The target is a DNA-binding response regulator from Actinomycetes: MRVLLVEDEPDLREVVAAGLKAAGYAVDGAHDWPEADFLLDLNAYDCVVLDRMLPSGDTLPALEHRRRSGWTTPVLCLTALHTLSDRVDGFRSGADDYLPKPFAMEELVMRVGSLARRAGNRLPVHLRHADLELDAARREVRRDGILLTLTHKEYAVLRHLLVHRETVVTRAALVEHCWDEMADPVSNVVDAVVAGLRRKLGPPQLIRTVRGHGFLLGGEDDGNGDDGDAPAHGRPGGRRAPR

The starting design is a 71-residue minibinder: PSDLERLEEAAKRGEATIESILEYFGRNAESEDEIYQVLKDNIPYLRRKFSNREIYNLYLEAKRRLREKQQ

Backbone model:
């Protein structure tokens, strides 16, 4: 999932972007509305986090203009407490939710997730493959009913692989959707995260490396059916072992 | 291959430069919408090499050159 963060203040932009990335979002940043408007035309976003006051002024008229042209992307508006507490001002711009400053990062992440689900973003709340279950609302992952403790990057990668289950996902695609700063697509950071993820998932292995192409979450079974038993390297439990 | 195909292949390989993209638009773009569409089609590749701000400034410069060419 991809979020556009529109915030001119560099410290706040960095903190919010870091929190959203830790929650598994790919994040694009814009410093002002004209830059945001440009990016909105170029990319599909699942949610926009929009500061109400930017160098170009109040963003709400621009948001309203985009809504009139049929744009439906969910918008979380960050606003000064006065603006939020003045609920009777008839303020109506097309924002889907408001979050007063100062805010807890966990609350921002929760509201972004809620907006992505509620406003017609068709992301599944539950993703499932074999005995692997991911609950996006709680950010919980279970294998055979057992809760797994995943890092933020491990969760993000697994979720992306589950959304695209049975399809090869390139290293470049994982970087694009799960990392903000450019990582070399062949860098060891992606492979290290996948290795840690494989270890925590345990046997039978659900994530396979497709040499020269990327990674696949899917069964080893007959053409997308149930997973057949693949011999583990000396272990029936399927734990990856050096060969 | 067309000028567009050459630009797209260069973008995919990480070989496109800001100047080469501006030269492409100078030769080929007839509208702001065309500039948007070309950048949109290549954004997944361009953003690996260029920051969002660099791409935005590229867009602004391409529009500025287009306006000057059409005046």
């Amino acid at each position: 999932m991809r979020v556009l963060l529109v915030e001119d203040e560099p410290d706040l932009r960095e903190v919010v972007a870091a929190g959203l990335k830790a929650a598994g979002y790919a994040v694009d940043g814009a410093h002002d509305w004209p830059e945001a408007d440009f990016l909105l035309d170029l990319n599909a976003y699942d949610c926009v986090v929009l500061d109400r006051m930017l160098p170009s002024g109040d963003t709400l008229p621009a948001l309203e203009h985009r809504r009139r042209s049929g744009w439906t992307t969910p918008v979380l508006c960050l606003t000064a407490l006065h603006t939020l507490s003045d609920r009777v001002d008839g303020f109506r711009s097309g924002a889907d939710d408001y979050l007063p400053k100062p805010f807890a990062m966990e609350e921002l992440v929760m509201r972004v997730g809620s907006l992505a689900r509620r406003a017609g973003n068709r992301l599944p709340v539950h993703l499932r493959h074999a005995d692997l279950e991911l609950d996006a609302a709680r950010r919980e992952v279970r294998r055979d009913g057992i809760l797994l403790t995943l890092t933020h990057k491990e969760y993000a990668v697994l979720r992306h692989l589950l959304v695209h289950r049975e399809t090869v996902v390139t290293r470049a695609a994982l970087v694009e959707h799960c990392w903000d700063e450019m990582a070399d697509p062949v860098s060891n950071v992606v492979d290290a995260v996948v290795a840690g993820l494989r270890r925590k998932l345990g046997p039978p292995q659900l994530i396979r490396t497709v040499r020269g192409h990327g990674f696949l979450l899917g069964g080893e079974d007959d053409g997308n059916g149930d997973d057949g038993d693949a011999p583990a390297h000396g272990r029936p439990g399927g734990r990856r072992a050096p060969r | 291959p067309s000028d567009l195909e050459r630009l797209e292949e260069a973008a995919k390989r990480g070989e496109a430069t800001i100047e080469s993209i501006l030269e492409y638009f100078g030769r080929n773009a007839e509208s702001e919408d065309e500039i948007y569409q070309v950048l949109k089609d290549n954004i997944p590749y361009l953003r690996r090499k260029f920051s969002n701000r660099e791409i935005y400034n590229l867009y602004l410069e391409a529009k500025r050159r287009l306006r000057e060419k059409q005046q």

The site centres on a target helix bearing Pro34, Phe38, Leu39 and Leu42 alongside the acidic Glu35 and Asp41, with target Arg2, Asp28, His31 and Asn43 nearby. The binder meets it with helices 3 and 4. Each step mutates the parent sequence, meaning the best design so far. All structures and outcomes are computed, and none is confirmed by experiment.

Problem. Claim: the Ile43Phe variant is a better predicted binder than the parent sequence. Agree or disagree?

Solution. Agree, it is predicted to bind better. Binder Ile43, on helix 3, only grazes target Leu42 and Asn43, whereas phenylalanine rests against both and reaches target Leu39. The larger, flat side chain probably covers this largely nonpolar patch better. Ile43Phe is carried forward.

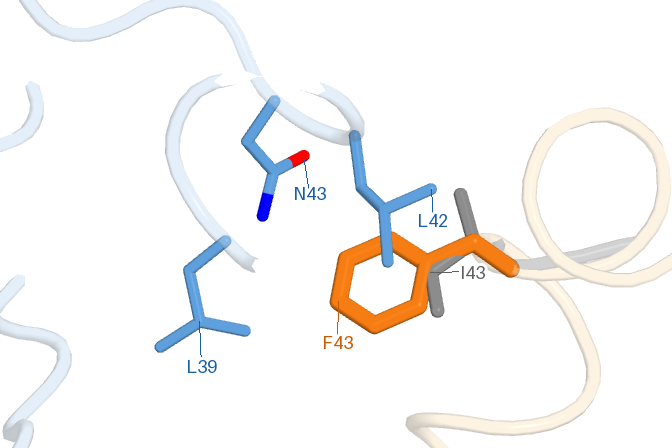
Ile43Phe is shown with the old side chain in gray, the new one in orange, and target Leu39, Leu42 and Asn43 in blue. Each close-up shows one of several predicted models, with close polar atoms joined by dashes; the text follows the consensus of the predictions, so the two can differ.

Problem. Evaluate the effect of Tyr56Arg on the binder's predicted affinity for the target.

Solution. Predicted affinity decreases. Binder Tyr56, on helix 4, lies against target Pro34, Glu35 and Phe38. With arginine the binder docks differently, and the new side chain pairs with target Asp28, touches target Leu42 and Asn43, and approaches the like-charged target Arg2. The original patch seems to prefer an aromatic ring to a flexible cation. The parent sequence stands.

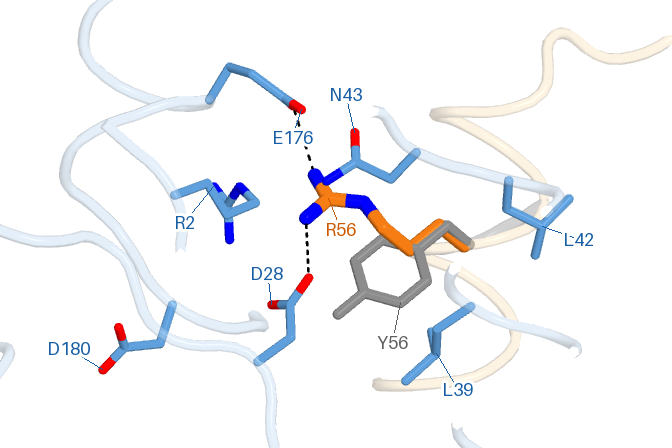
Tyr56Arg is shown with target residues including Arg2, Asp28, Leu42 and Asn43.

Problem. Would Lys12Phe with Arg53Tyr be expected to mature affinity?

Solution. No, the pair erodes predicted affinity. Binder position 12, on helix 1, has no lasting target contact in either form. On helix 4, binder Arg53 hydrogen-bonds to target His31 and forms a salt bridge with target Glu35. Tyrosine keeps only the packing against that histidine, and the binder shifts. The lost polar contacts are not necessarily the cause, since the two mutations arrive together. Both are dropped.

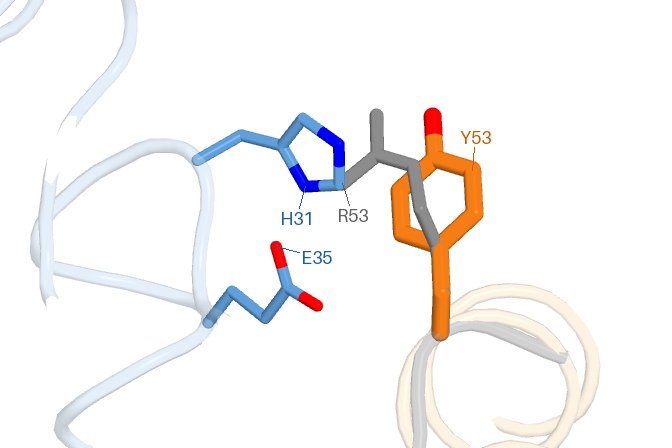
Arg53Tyr appears beside target His31 and Glu35.

Problem. Is the Arg47Tyr variant predicted to be the better binder here?

Solution. No, it is predicted to be far worse. Binder Arg47, on helix 3, forms a salt bridge with target Asp28 and a hydrogen bond with target Asn43, despite lying near target Arg2. The variant cannot be placed reliably, so its contacts are unknown, but the charge pair plausibly helps anchor the binder. Arginine stays.

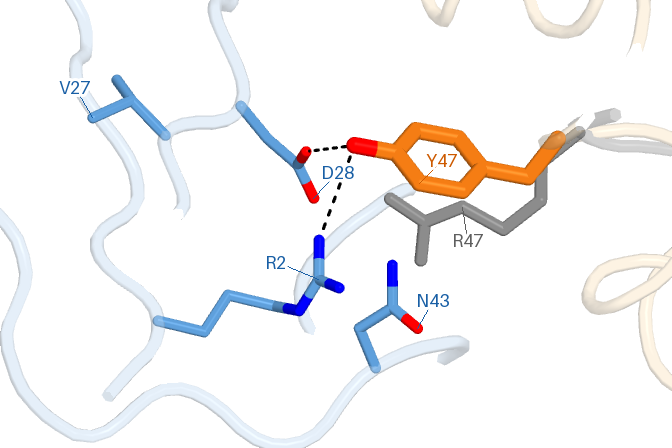
Arg47Tyr is drawn with target Arg2, Val27, Asp28 and Asn43.

Problem. Claim: the variant with Tyr45Met and Arg47Glu is a better modelled binder than the parent sequence. Agree or disagree?

Solution. Disagree; it is modelled to bind far worse. Binder Tyr45, on helix 3, has no stable target contact, while Arg47Glu puts a negative charge where arginine pairs with target Asp28. No dependable binding arrangement emerges. Charge reversal is the likelier culprit, although Tyr45Met may contribute. Neither is kept.

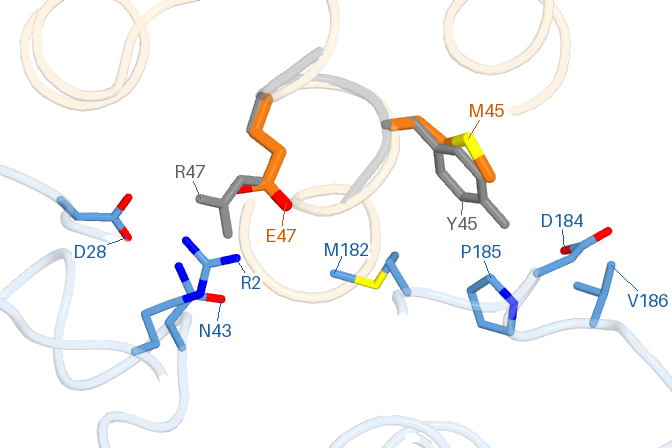
Arg47Glu and Tyr45Met are shown with target residues including Arg2, Asp28 and Asn43.

Problem. Evaluate the effect of Phe43His on computed affinity.

Solution. There is no discernible effect on computed affinity. Histidine stays against target Leu42 but gives up target Leu39 and Asn43. As the binder shifts, its Tyr36 leaves target Leu42, meets target Phe38 and gains a hydrogen bond to target Asp41. A ring against that leucine may suffice, or the new contacts may compensate. The parent sequence retains Phe43.

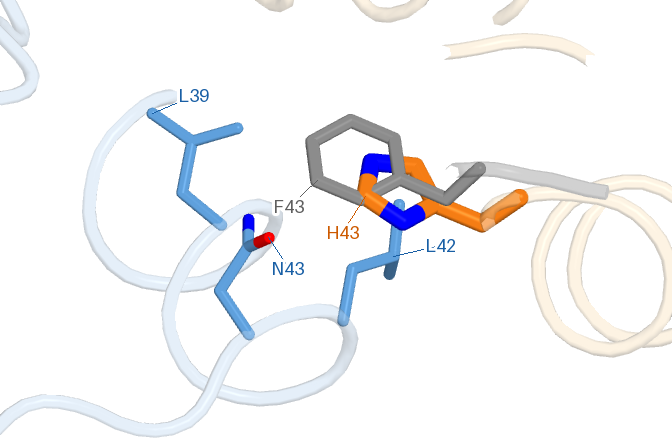
Phe43His appears with target Leu39, Leu42 and Asn43.

Problem. Would Ile55Lys be considered affinity-maturing in the predictions?

Solution. No, it erodes predicted affinity. Binder Ile55, on helix 4, presses against target Phe38, and the lysine variant has no trustworthy placement. A branched hydrocarbon probably suits that ring better than a charged group that is costly to remove from water. Isoleucine stays.

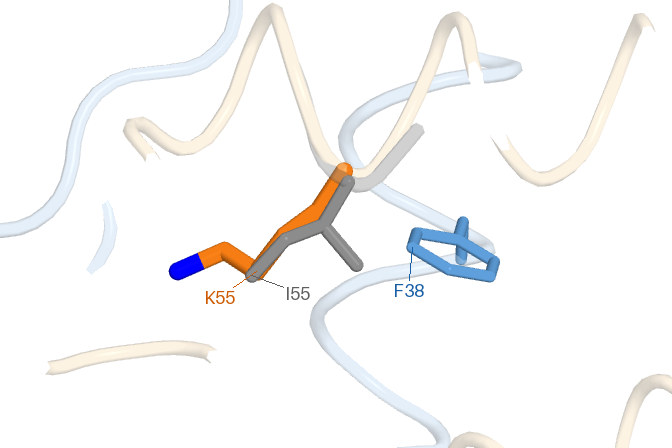
Ile55Lys is drawn with target Phe38.

Problem. Is the variant with Tyr36Lys, Asn52Leu and Tyr56Phe predicted to be the better binder?

Solution. Yes, it is predicted to be far better. On helix 3, binder Lys36 still touches target Asp41 and Leu42, but replaces tyrosine's hydrogen bond to the aspartate's backbone with a salt bridge. On helix 4, binder Leu52 keeps asparagine's contact with target Leu39 and adds target Asp28. Binder Phe56 covers target Pro34, Glu35 and Phe38 just as tyrosine does. The binder also shifts, bringing its own Leu39 against target Phe38. Charge pairing and nonpolar packing plausibly both help, though no mutation can be credited alone. All three are carried forward.

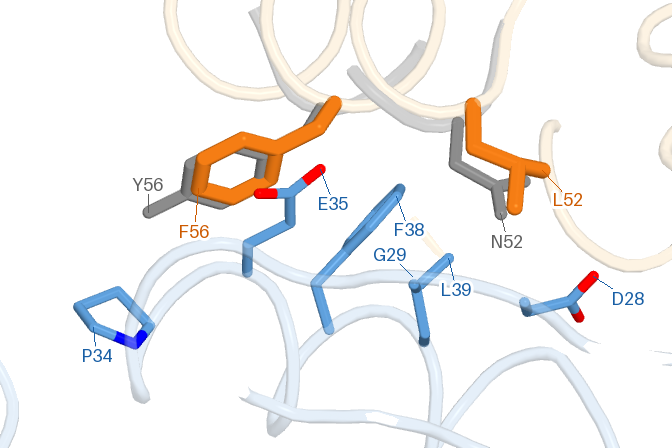
Tyr56Phe and Asn52Leu are shown with target Asp28, Gly29, Pro34, Glu35, Phe38 and Leu39.

Problem. Claim: Ser31Asn with Arg53Glu gives a better predicted binder than the parent sequence. Agree or disagree?

Solution. Disagree; predicted binding is about equal. Binder position 31, in a loop, holds no target contact before or after. Binder Glu53 only brushes target His31 and Glu35, losing arginine's hydrogen bond and salt bridge, while binder Phe43 gains contact with target Leu39. Those polar links therefore look dispensable in this setting. Neither mutation is adopted.

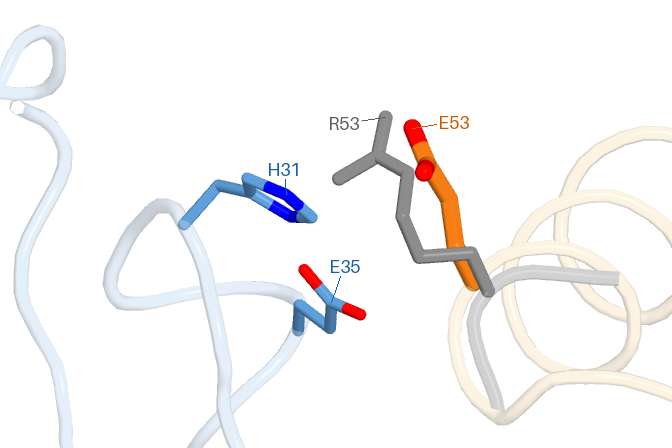
Arg53Glu appears beside target His31 and Glu35.

Problem. Evaluate the combined effect of Leu39Met, Lys40Tyr and Tyr59Phe on modelled affinity.

Solution. Modelled affinity decreases sharply. Binder positions 39, on helix 3, and 59, on helix 4, still touch target Phe38, and binder position 40 still touches target Leu42. Binder Lys36 loses its packing against target Asp41, but the contacts hardly explain so large a fall. All three are discarded.

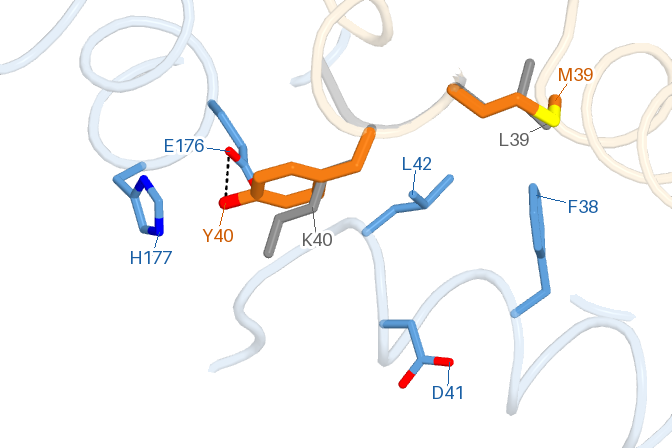
Lys40Tyr and Leu39Met are drawn with target residues including Phe38, Asp41 and Leu42.

Problem. Would Gly26Ala with Phe43Pro be expected to mature affinity?

Solution. No, the pair severely erodes predicted affinity. Binder position 26, on helix 2, has no settled target contact either way. Proline loses phenylalanine's hold on target Leu42 and Asn43, and the binder shifts. Lacking a backbone amide hydrogen, proline may also distort helix 3, making it the stronger suspect. The parent sequence stands.

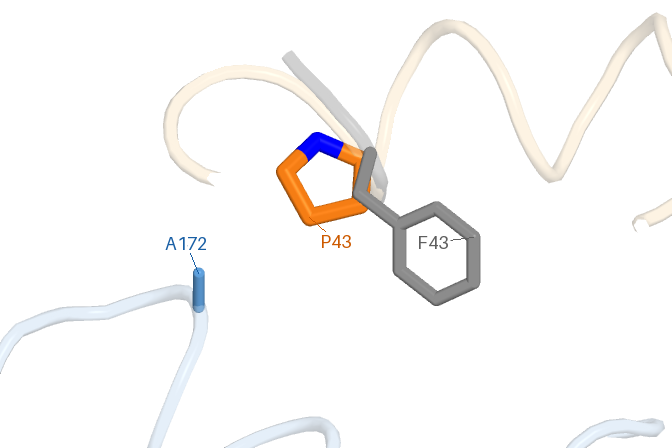
Phe43Pro is shown with target Ala172.

Problem. Is the variant with Gly26Glu and Asn42Leu predicted to be the better binder here?

Solution. Yes, it is predicted to be better. The binder shifts, but neither its position 26 on helix 2 nor its position 42 on helix 3 consistently touches the target, so contacts do not explain the gain. Glutamate and leucine generally favor helices more than glycine and asparagine do, so a steadier fold is one possibility. Both are carried forward.

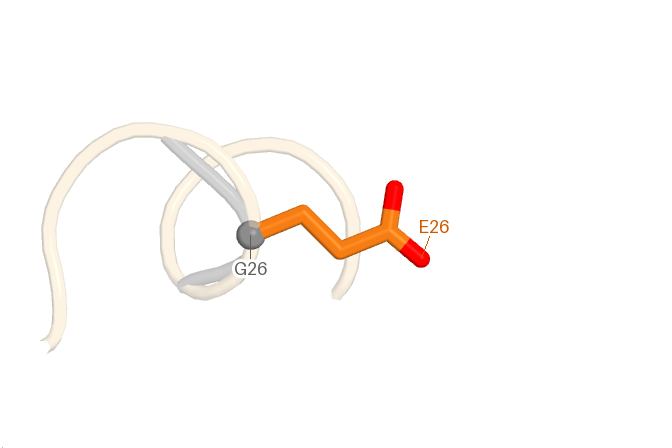
Gly26Glu is shown with no target residue close enough to draw.

Problem. Claim: the Glu34Asp variant is a better computed binder than the parent sequence. Agree or disagree?

Solution. Disagree; computed binding is about equal. Shortening this acidic side chain on binder helix 3 preserves its charge. Although the binder shifts, neither form engages the target persistently, which fits the flat result. Glutamate stays.

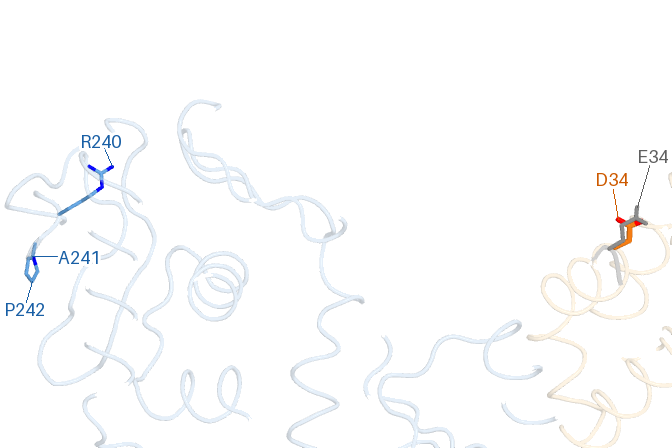
Glu34Asp appears with target Arg240, Ala241 and Pro242.

Problem. Evaluate the effect of Asp33Glu, Leu52Glu and Tyr59Trp together on predicted affinity.

Solution. Predicted affinity decreases. Binder position 33, on helix 3, remains without a regular target partner, and binder Trp59 meets target Phe38 as tyrosine does. Binder Glu52 keeps leucine's contacts with target Asp28 and Leu39 but brings a negative charge beside the aspartate. Repulsion is a reasonable explanation, though this step does not isolate it. None is kept.

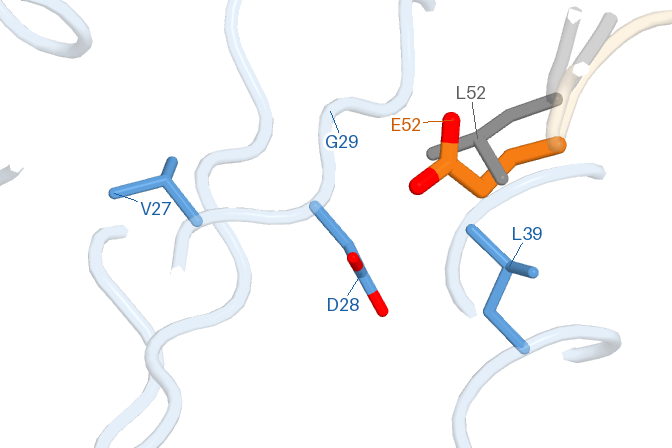
Leu52Glu is drawn with target Val27, Asp28, Gly29 and Leu39.

Problem. Would Phe56Lys be predicted to be an affinity-maturing mutation?

Solution. No, it greatly erodes predicted affinity. Lysine loses the ring's contacts with target Pro34 and Phe38. It instead forms salt bridges with target Glu35 and Glu181, touches target Leu39 and hydrogen-bonds to the backbone of target Gly29. In the shifted binder, Lys36 gains target Asp37 and Phe38, but binder Arg47 loses target Asp28 and binder Phe43 loses target Asn43. The new charge pairs apparently cannot make up for these losses. Phenylalanine stays.

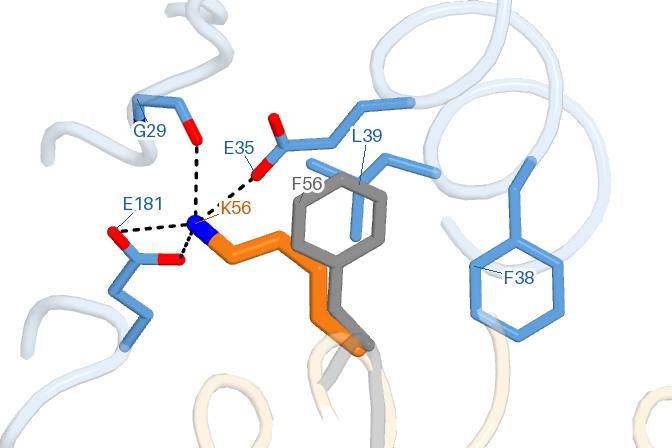
Phe56Lys is shown with target Gly29, Glu35, Phe38, Leu39 and Glu181.

Problem. Is the variant with Lys40Asn and Tyr59Met predicted to be the better binder?

Solution. No, it is predicted to be far worse. In the parent sequence, Lys40 lies against target Leu42 and Tyr59 against target Phe38, whereas the variant cannot be docked with confidence. Losing lysine's long hydrocarbon stem, tyrosine's particular fit or both may be responsible. Neither mutation is kept.

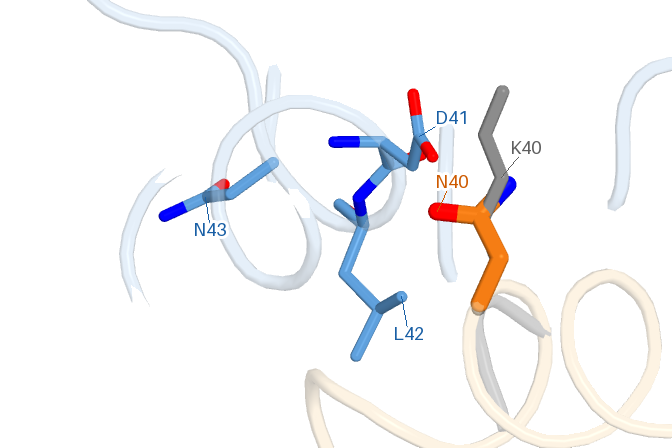
Lys40Asn appears with target Asp41, Leu42 and Asn43.

The best design overall carries Gly26Glu, Tyr36Lys, Asn42Leu, Ile43Phe, Asn52Leu and Tyr56Phe. Its interface is modelled with confidence, and it is predicted to bind far better than the starting design.

Its sequence is: PSDLERLEEAAKRGEATIESILEYFERNAESEDEIKQVLKDLFPYLRRKFSLREIFNLYLEAKRRLREKQQ

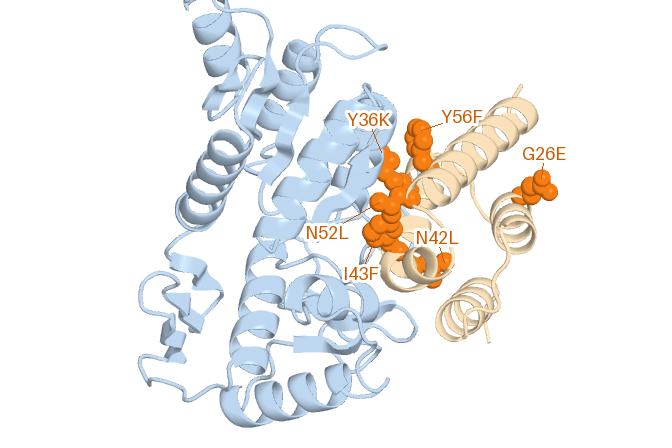
The whole final complex shows the target in pale blue and the binder in pale orange, with side chains that differ from the start as orange spheres.

The predictions favor a binder that covers the target's nonpolar helix face. Binder Leu39, Ile55, Phe56 and Tyr59 gather around target Phe38, with a hydrophobic side chain preferred at 55 and an aromatic one at 56. Target Leu42 is met by binder Lys40 and a ring at binder position 43, where phenylalanine and histidine fare similarly. Around this core, the predictions favor binder Arg47 opposite target Asp28 and, as a set with binder Phe56, binder Lys36 opposite target Asp41 and binder Leu52 against target Leu39. The salt bridge from binder Arg53 seems optional, while the helix-friendly binder pair Glu26 and Leu42 helps without steady contact.

The predictions disfavor positive charges at binder positions 55 and 56, and replacing binder Arg47. Proline at binder position 43, an acid at 52 and substitutions at 40 or 59 also look best avoided, although that evidence comes only from combined mutations.